Editing a nanobody against a 2Fe-2S ferredoxin

A histidine sits in a loop of this 2Fe-2S ferredoxin from Planctomycetota, offering a binder both a ring to lean on and nitrogens for hydrogen bonds. The binder here was a 120-residue nanobody, edited by a script. Every structure and outcome below was computed, and none was measured in an assay.

The target: MTPEERRELAAIADKLLIGHFHRHVFLCLGPTCCASEAGEAAWDALKRELKDRNLSLAAGPAACYRTKVGCLRVCKGGPVMVVYPEGTWYAGMTADRVPRFVEEHLVGGRPVEDWVFARNPL

The starting nanobody, and first lead: DVQLVESGGGLVQAGGSLGLSCAASGTSSRPYYMGWYRQAPGKQREMVATSFNNGRIRYADSAKGRFTISRDNAKNTVYLQMNSLKPEDTAVYYCNYFAYVEKKKLEQYWGQGTQVTVSS

Folding the sequences together gives this model.
Amino acid sequence: MTPEERRELAAIADKLLIGHFHRHVFLCLGPTCCASEAGEAAWDALKRELKDRNLSLAAGPAACYRTKVGCLRVCKGGPVMVVYPEGTWYAGMTADRVPRFVEEHLVGGRPVEDWVFARNPL
Amino acid sequence: DVQLVESGGGLVQAGGSLGLSCAASGTSSRPYYMGWYRQAPGKQREMVATSFNNGRIRYADSAKGRFTISRDNAKNTVYLQMNSLKPEDTAVYYCNYFAYVEKKKLEQYWGQGTQVTVSS
Repeated sequence: MTPEERRELAAIADKLLIGHFHRHVFLCLGPTCCASEAGEAAWDALKRELKDRNLSLAAGPAACYRTKVGCLRVCKGGPVMVVYPEGTWYAGMTADRVPRFVEEHLVGGRPVEDWVFARNPL
Repeated sequence: DVQLVESGGGLVQAGGSLGLSCAASGTSSRPYYMGWYRQAPGKQREMVATSFNNGRIRYADSAKGRFTISRDNAKNTVYLQMNSLKPEDTAVYYCNYFAYVEKKKLEQYWGQGTQVTVSS
């Protein structure tokens, strides 16, 4: 990696608050996890809820980073979502469940226990 | 209306200690996020220590092992105990608070700052 490439990547990381956000939400949209339409609907709901609650990148250090992924290897009960660093793994995270997840877990600090199937805090 | 007031700053010799406090008024809600930041003249404001609503505490590398963030929920107050102070710790220290007060939208609040000066 050239010094120029390193500077360009560092500038991107700064804009994305990499190194500064406190939570990272991963949502599995892969075809073995859930139907494509259901996964995309859940993703759109997550984007909307984070923006509406001011938890997107504009929130700075309060931001909840979000990434859609193709596979989390669970391959059942999708959409599957995991939140780090808590390591809280959720199943069946359809679009209609996203608002409650954001309100209770991200805003309130209380995981929605009925939807949690595993934990692996890091 | 949330207001944050820092106190505890002052002049101290290198190797000494100071305790900072930040009292929040205008809310009884548990904060989403509380943090201590500092800004030295001519430099950007930087994180020192943070506390999140999931129990996670983070320290800047320069603060680890020397500074401790804590809080008293009954007094709605957050503290920063600073030990083994160095001249490079000289800065204005600000507390930072994220909370939902009047709206469903998360809002950010800053205190006015308290000066910490560490002489060699």

Numbering runs sequentially along each chain, without an antibody scheme. That histidine is the target's H22. At the start, the binder's Y32 in CDR1 and F52 in CDR2 rested against it, while CDR3 lay along the target's R53 and N54.

The first step combined Y32H with R56N and R58K in CDR2. Binding-wise, the variant was predicted to be badly impaired. Y32 had hydrogen-bonded to the target's H22 and A62 backbone, R56 had rested on its P85, and R58 had bonded to its backbone from G19 to F21. The variant had no reliable pose, so no single edit could be blamed.

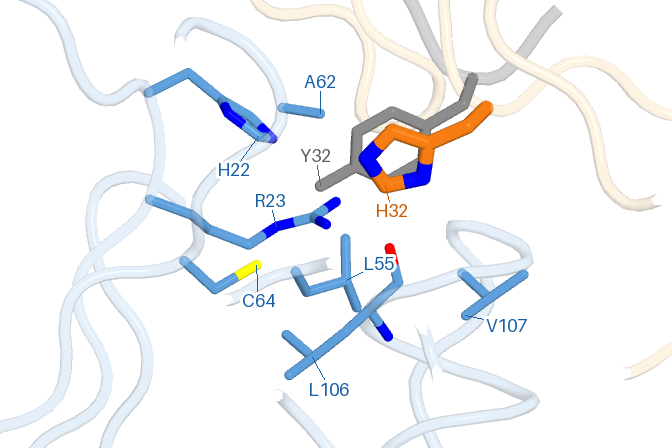
Y32H near the target's H22, L55, A62 and V107, with the old side chain gray, the new one orange and target residues blue. Only one of the repeated predictions is pictured each time, with dashes for its possible hydrogen bonds; the text follows the consensus of the predictions, so the two can differ.

Next came N54S in CDR2 and K104R in CDR3. In a word, the prediction was better. Binder N54 had leaned on the target's E86, whereas serine hydrogen-bonded to H22 and its backbone and touched R23 and P85. At 104, a backbone bond to the target's R53 gave way to a glancing contact. That suggests serine helped, though the pair was not separated. Both edits entered the lead.

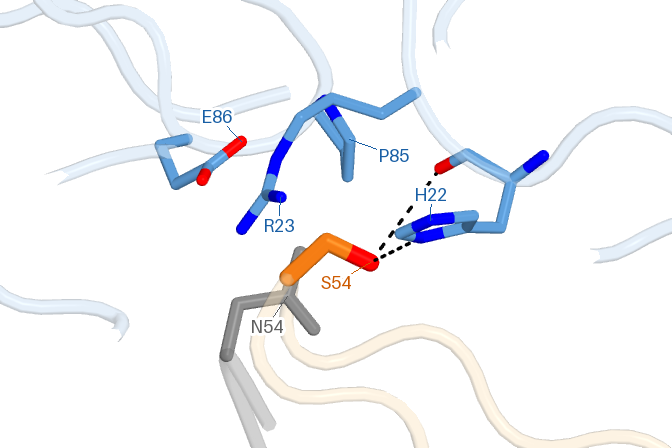
N54S beside the target's H22, R23, P85 and E86.

After F98Y in CDR3, the binder was expected to bind as before. Phenylalanine had no steady contact in the current lead, and tyrosine settled against the target's A62, apparently for little gain. F98 stayed.

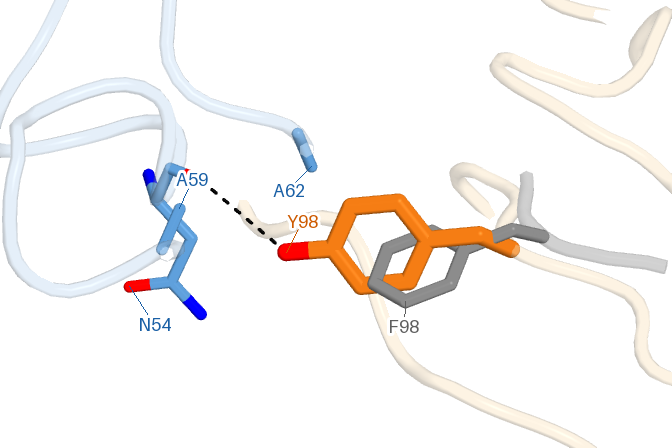
F98Y with the target's N54, A59 and A62.

The R30T variant, edited in CDR1, was predicted to bind about as tightly as the current lead. Arginine had grazed the target's G108 to R110, and threonine grazed V107 and G108, so the position seemed peripheral. R30 was kept.

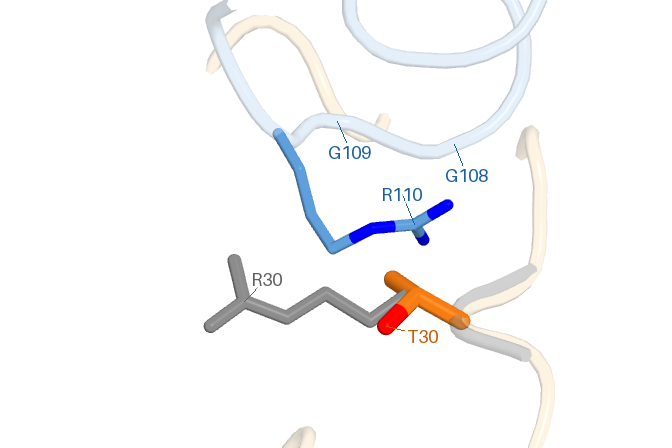
R30T near the target's G108, G109 and R110.

Carrying Y32T, the binder was impaired in predicted binding. Besides making hydrogen bonds, tyrosine had nestled among the target's H22, L55, A62 and V107. Threonine only brushed V107. It also has a hydroxyl, but was probably too short to reach the same partners.

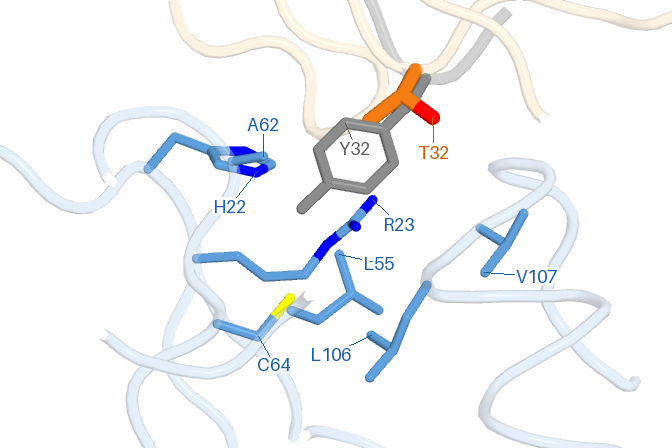
Y32T with the target's H22, L55, A62 and V107.

With S54D and R58Q, modelled binding was severely impaired. Serine had bonded to the target's H22, and arginine to the backbone of G19 and H20, but the variant found no dependable pose. An acid near the target's E86 may have been unwelcome, or the lost positive charge at 58 may have mattered.

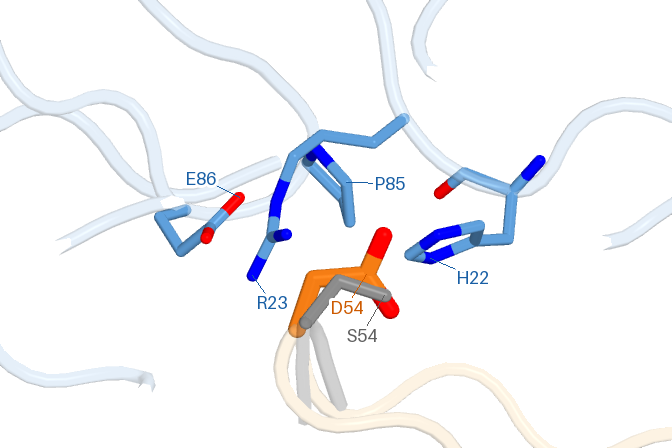
S54D, laid onto the earlier design's pose, near the target's H22, R23, P85 and E86.

For Y32W with F52V, the computed verdict was much worse. Both original rings had pressed against the target's H22, and no convincing pose remained. Tryptophan is bulkier than tyrosine and lacks its hydroxyl, while valine removes a ring, so either could have spoiled the fit.

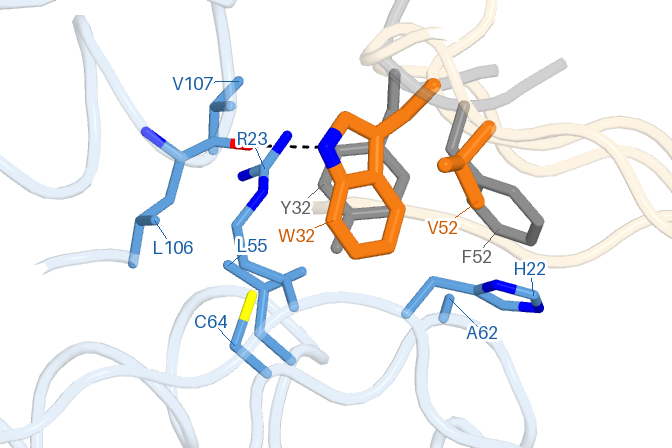
Y32W and F52V around the target's H22, L55, A62 and V107.

After K103S in CDR3, the binder was predicted to bind more loosely. Neither side chain held a steady contact with the target. Elsewhere, binder S54 left the target's R23 and F98 met its A62, but these shifts do not clearly explain the loss.

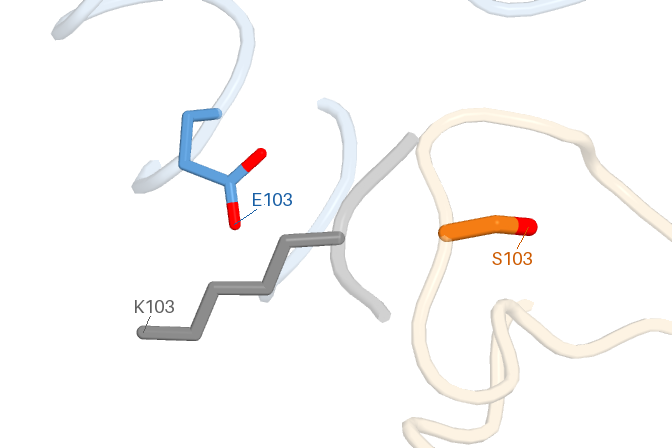
Binder edit K103S with the target's E103.

The variant with N53T in CDR2 and L106S in CDR3 was predicted to bind far less tightly than the current lead. Binder N53 had hydrogen-bonded to the target's R23 and the backbone of its L106 and V107, while the binder's own L106 had made only faint contact. No trustworthy pose emerged. Losing the asparagine's amide is the likelier cause, though it was not isolated.

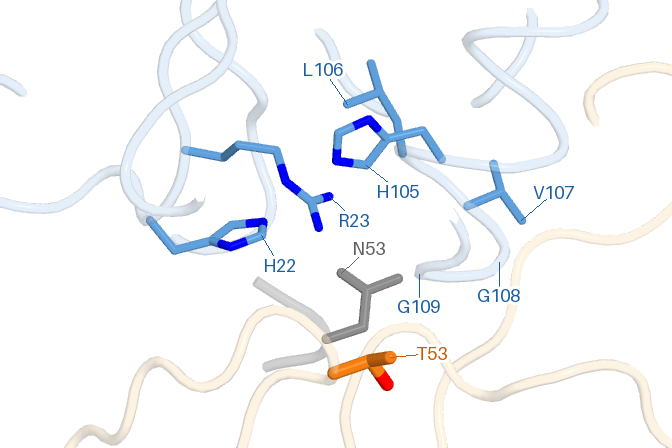
N53T, laid onto the earlier design's pose, near the target's R23, L106 and V107.

Carrying S54A, the binder was expected to bind less well. Alanine is serine without the hydroxyl, and the hydrogen bonds to the target's H22 vanished, leaving light contact with R23 and E86. Those bonds apparently contributed, so S54 stayed.

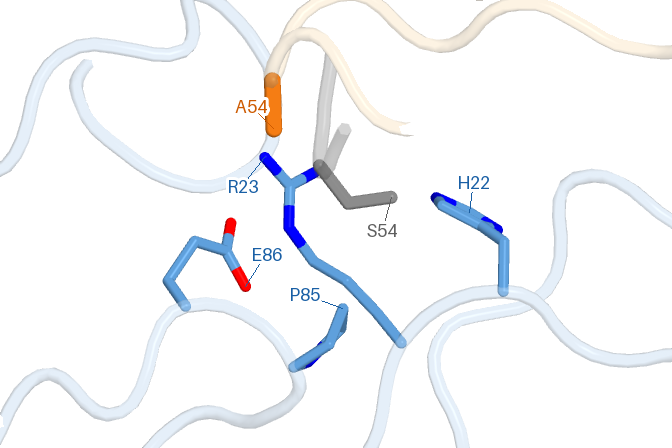
S54A beside the target's H22, R23, P85 and E86.

With L106G in CDR3, modelled binding was greatly improved. Leucine had merely skimmed the target's R53 to L55. Glycine's backbone hydrogen-bonded to the target's R53 backbone and to its N54. Binder F98 also met that asparagine, and Y33 settled on the target's P61 and A62. Glycine's small size and flexibility probably let the loop lie closer. This became the current lead.

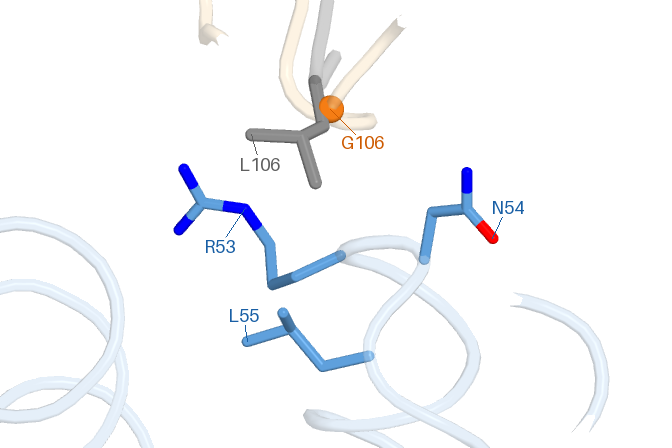
Binder edit L106G with the target's R53, N54 and L55.

The next step made S54N, R56I and R58K, and the one-word forecast was better. Asparagine traded serine's bond to the target's H22 for one to E86. Position 56 moved from H22 to P85, a nonpolar ring that suits isoleucine. Lysine kept arginine's bonds to the H20 and F21 backbone. All were carried forward, with the credit unassigned.

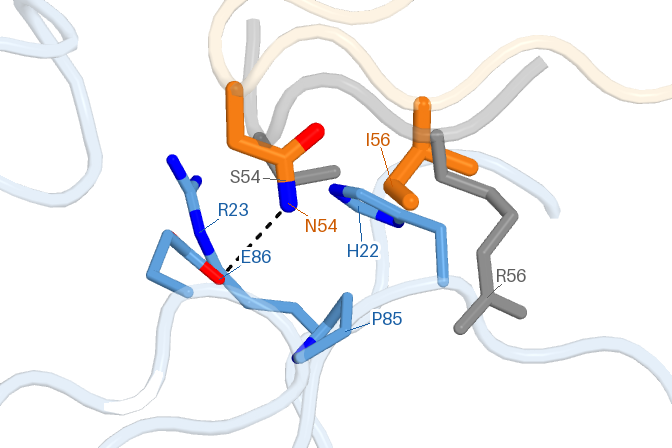
S54N and R56I with the target's H22, R23, P85 and E86.

After I56E and R104L, the binder was expected to bind far more loosely. In the current lead, I56 lay on the target's P85, and R104 formed a salt bridge with its E49, despite sitting near the like-charged R53. The variant had no reliable pose. Leucine cannot form that bridge, and glutamate would bring an acid near the target's E86, so either may have hurt.

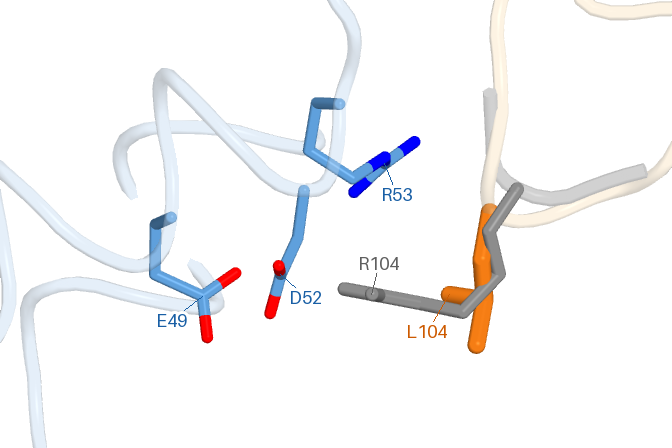
R104L near the target's E49, D52 and R53.

The variant with N54S and K58R was predicted to bind about as tightly as the current lead, which stayed. Serine bonded to the target's H22 where asparagine had bonded to E86, and arginine held the same backbone as lysine. Since this reversed the rest of the triple edit, R56I probably supplied that earlier predicted gain.

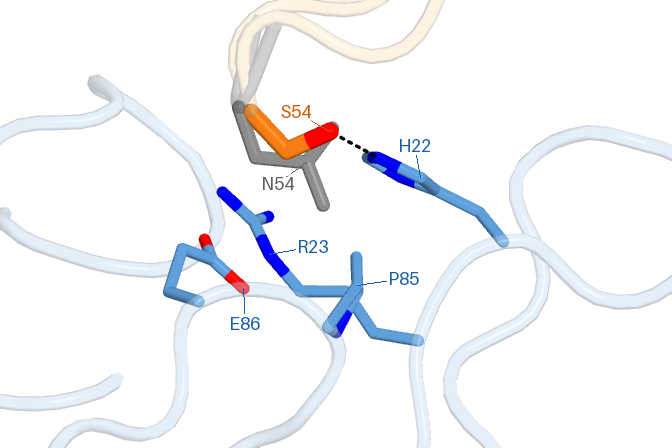
N54S with the target's H22, R23, P85 and E86.

Carrying N53D and N54T, the binder was strongly impaired in computed binding. Aspartate lost N53's bonds to the target's R23, L106 and V107, and threonine touched H22 but gave up the E86 bond. Unlike asparagine, charged aspartate cannot donate hydrogen bonds to backbone carbonyls, which may have outweighed any attraction to R23. Threonine may share the blame.

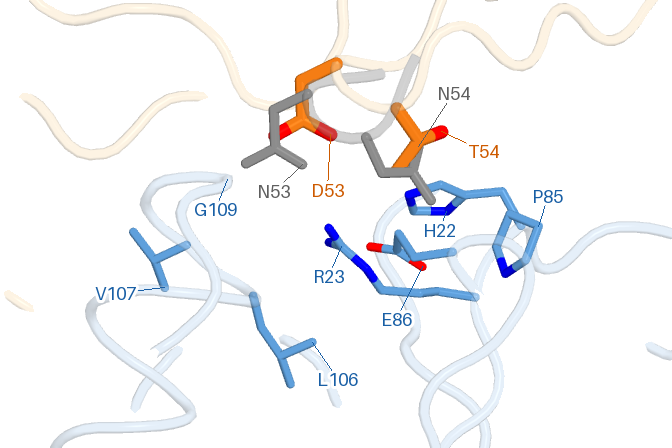
N53D and N54T near the target's H22, R23, E86, L106 and V107.

With Y32F and F98L, predicted binding was heavily impaired. Phenylalanine kept most of tyrosine's packing but lost its hydrogen bonds to the target's H22, R23 and A62. Leucine dropped F98's contacts with the target's N54 and A62, and binder G106 lost its backbone bonds. The missing hydroxyl is a plausible cause, but so is the loosened CDR3.

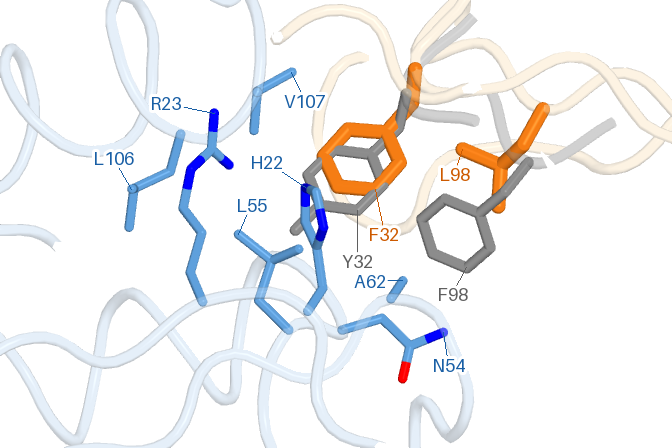
Y32F and F98L with the target's H22, R23, N54, L55 and A62.

For N54T with Y100F in CDR3, the computed verdict was much worse. Threonine hardly reached the target's R23 and E86. Phenylalanine still lay against the target's R53 and V107 and added L55, but lacked tyrosine's bond to the R53 backbone. Both edits removed hydrogen bonds, and their costs could not be separated.

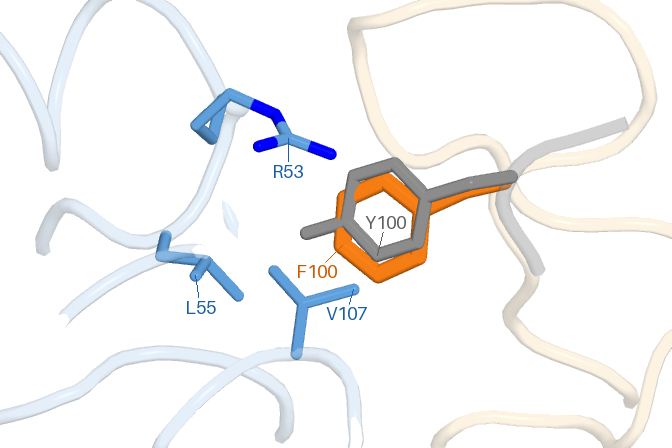
Y100F near the target's R53, L55 and V107.

The best design overall differed from the start by R56I, R58K, K104R and L106G, with position 54 back at asparagine. It had a confidently modelled interface and was predicted to bind far better than the starting nanobody.

Its sequence: DVQLVESGGGLVQAGGSLGLSCAASGTSSRPYYMGWYRQAPGKQREMVATSFNNGIIKYADSAKGRFTISRDNAKNTVYLQMNSLKPEDTAVYYCNYFAYVEKRKGEQYWGQGTQVTVSS

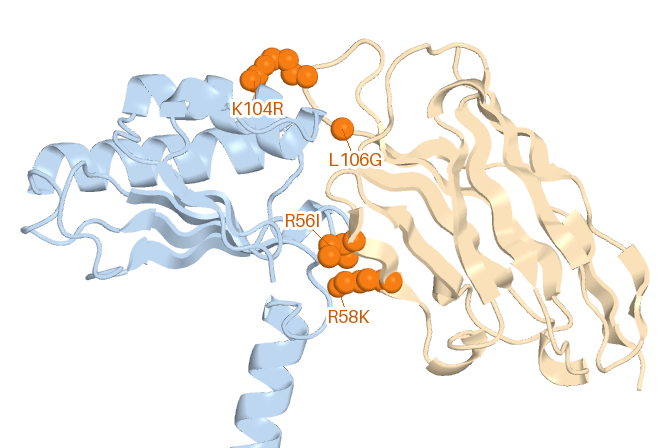
The whole final complex, with the target pale blue, the binder pale orange and side chains that differ from the start as orange spheres.

The predictions favor a binder with tyrosine at 32, its ring among the target's H22, L55, A62 and V107 and its hydroxyl free to hydrogen-bond. In CDR2, they favor asparagine at 53 for the target's R23 and nearby backbone, serine or asparagine at 54, nonpolar isoleucine at 56 against P85, and lysine or arginine at 58 for the H20 and F21 backbone. In CDR3, they favor glycine at 106, which gave the clearest single gain, and retaining K103, for unclear reasons. Binder F52, Y100 and R104 also look worth keeping, though like N53 they were only changed alongside other residues.

The models argue against shrinking Y32 or cutting position 54 down to alanine. More tentatively, since the evidence came from combined edits, they discourage acids in CDR2, threonine at 54, and stripping the hydroxyl from Y32 or Y100.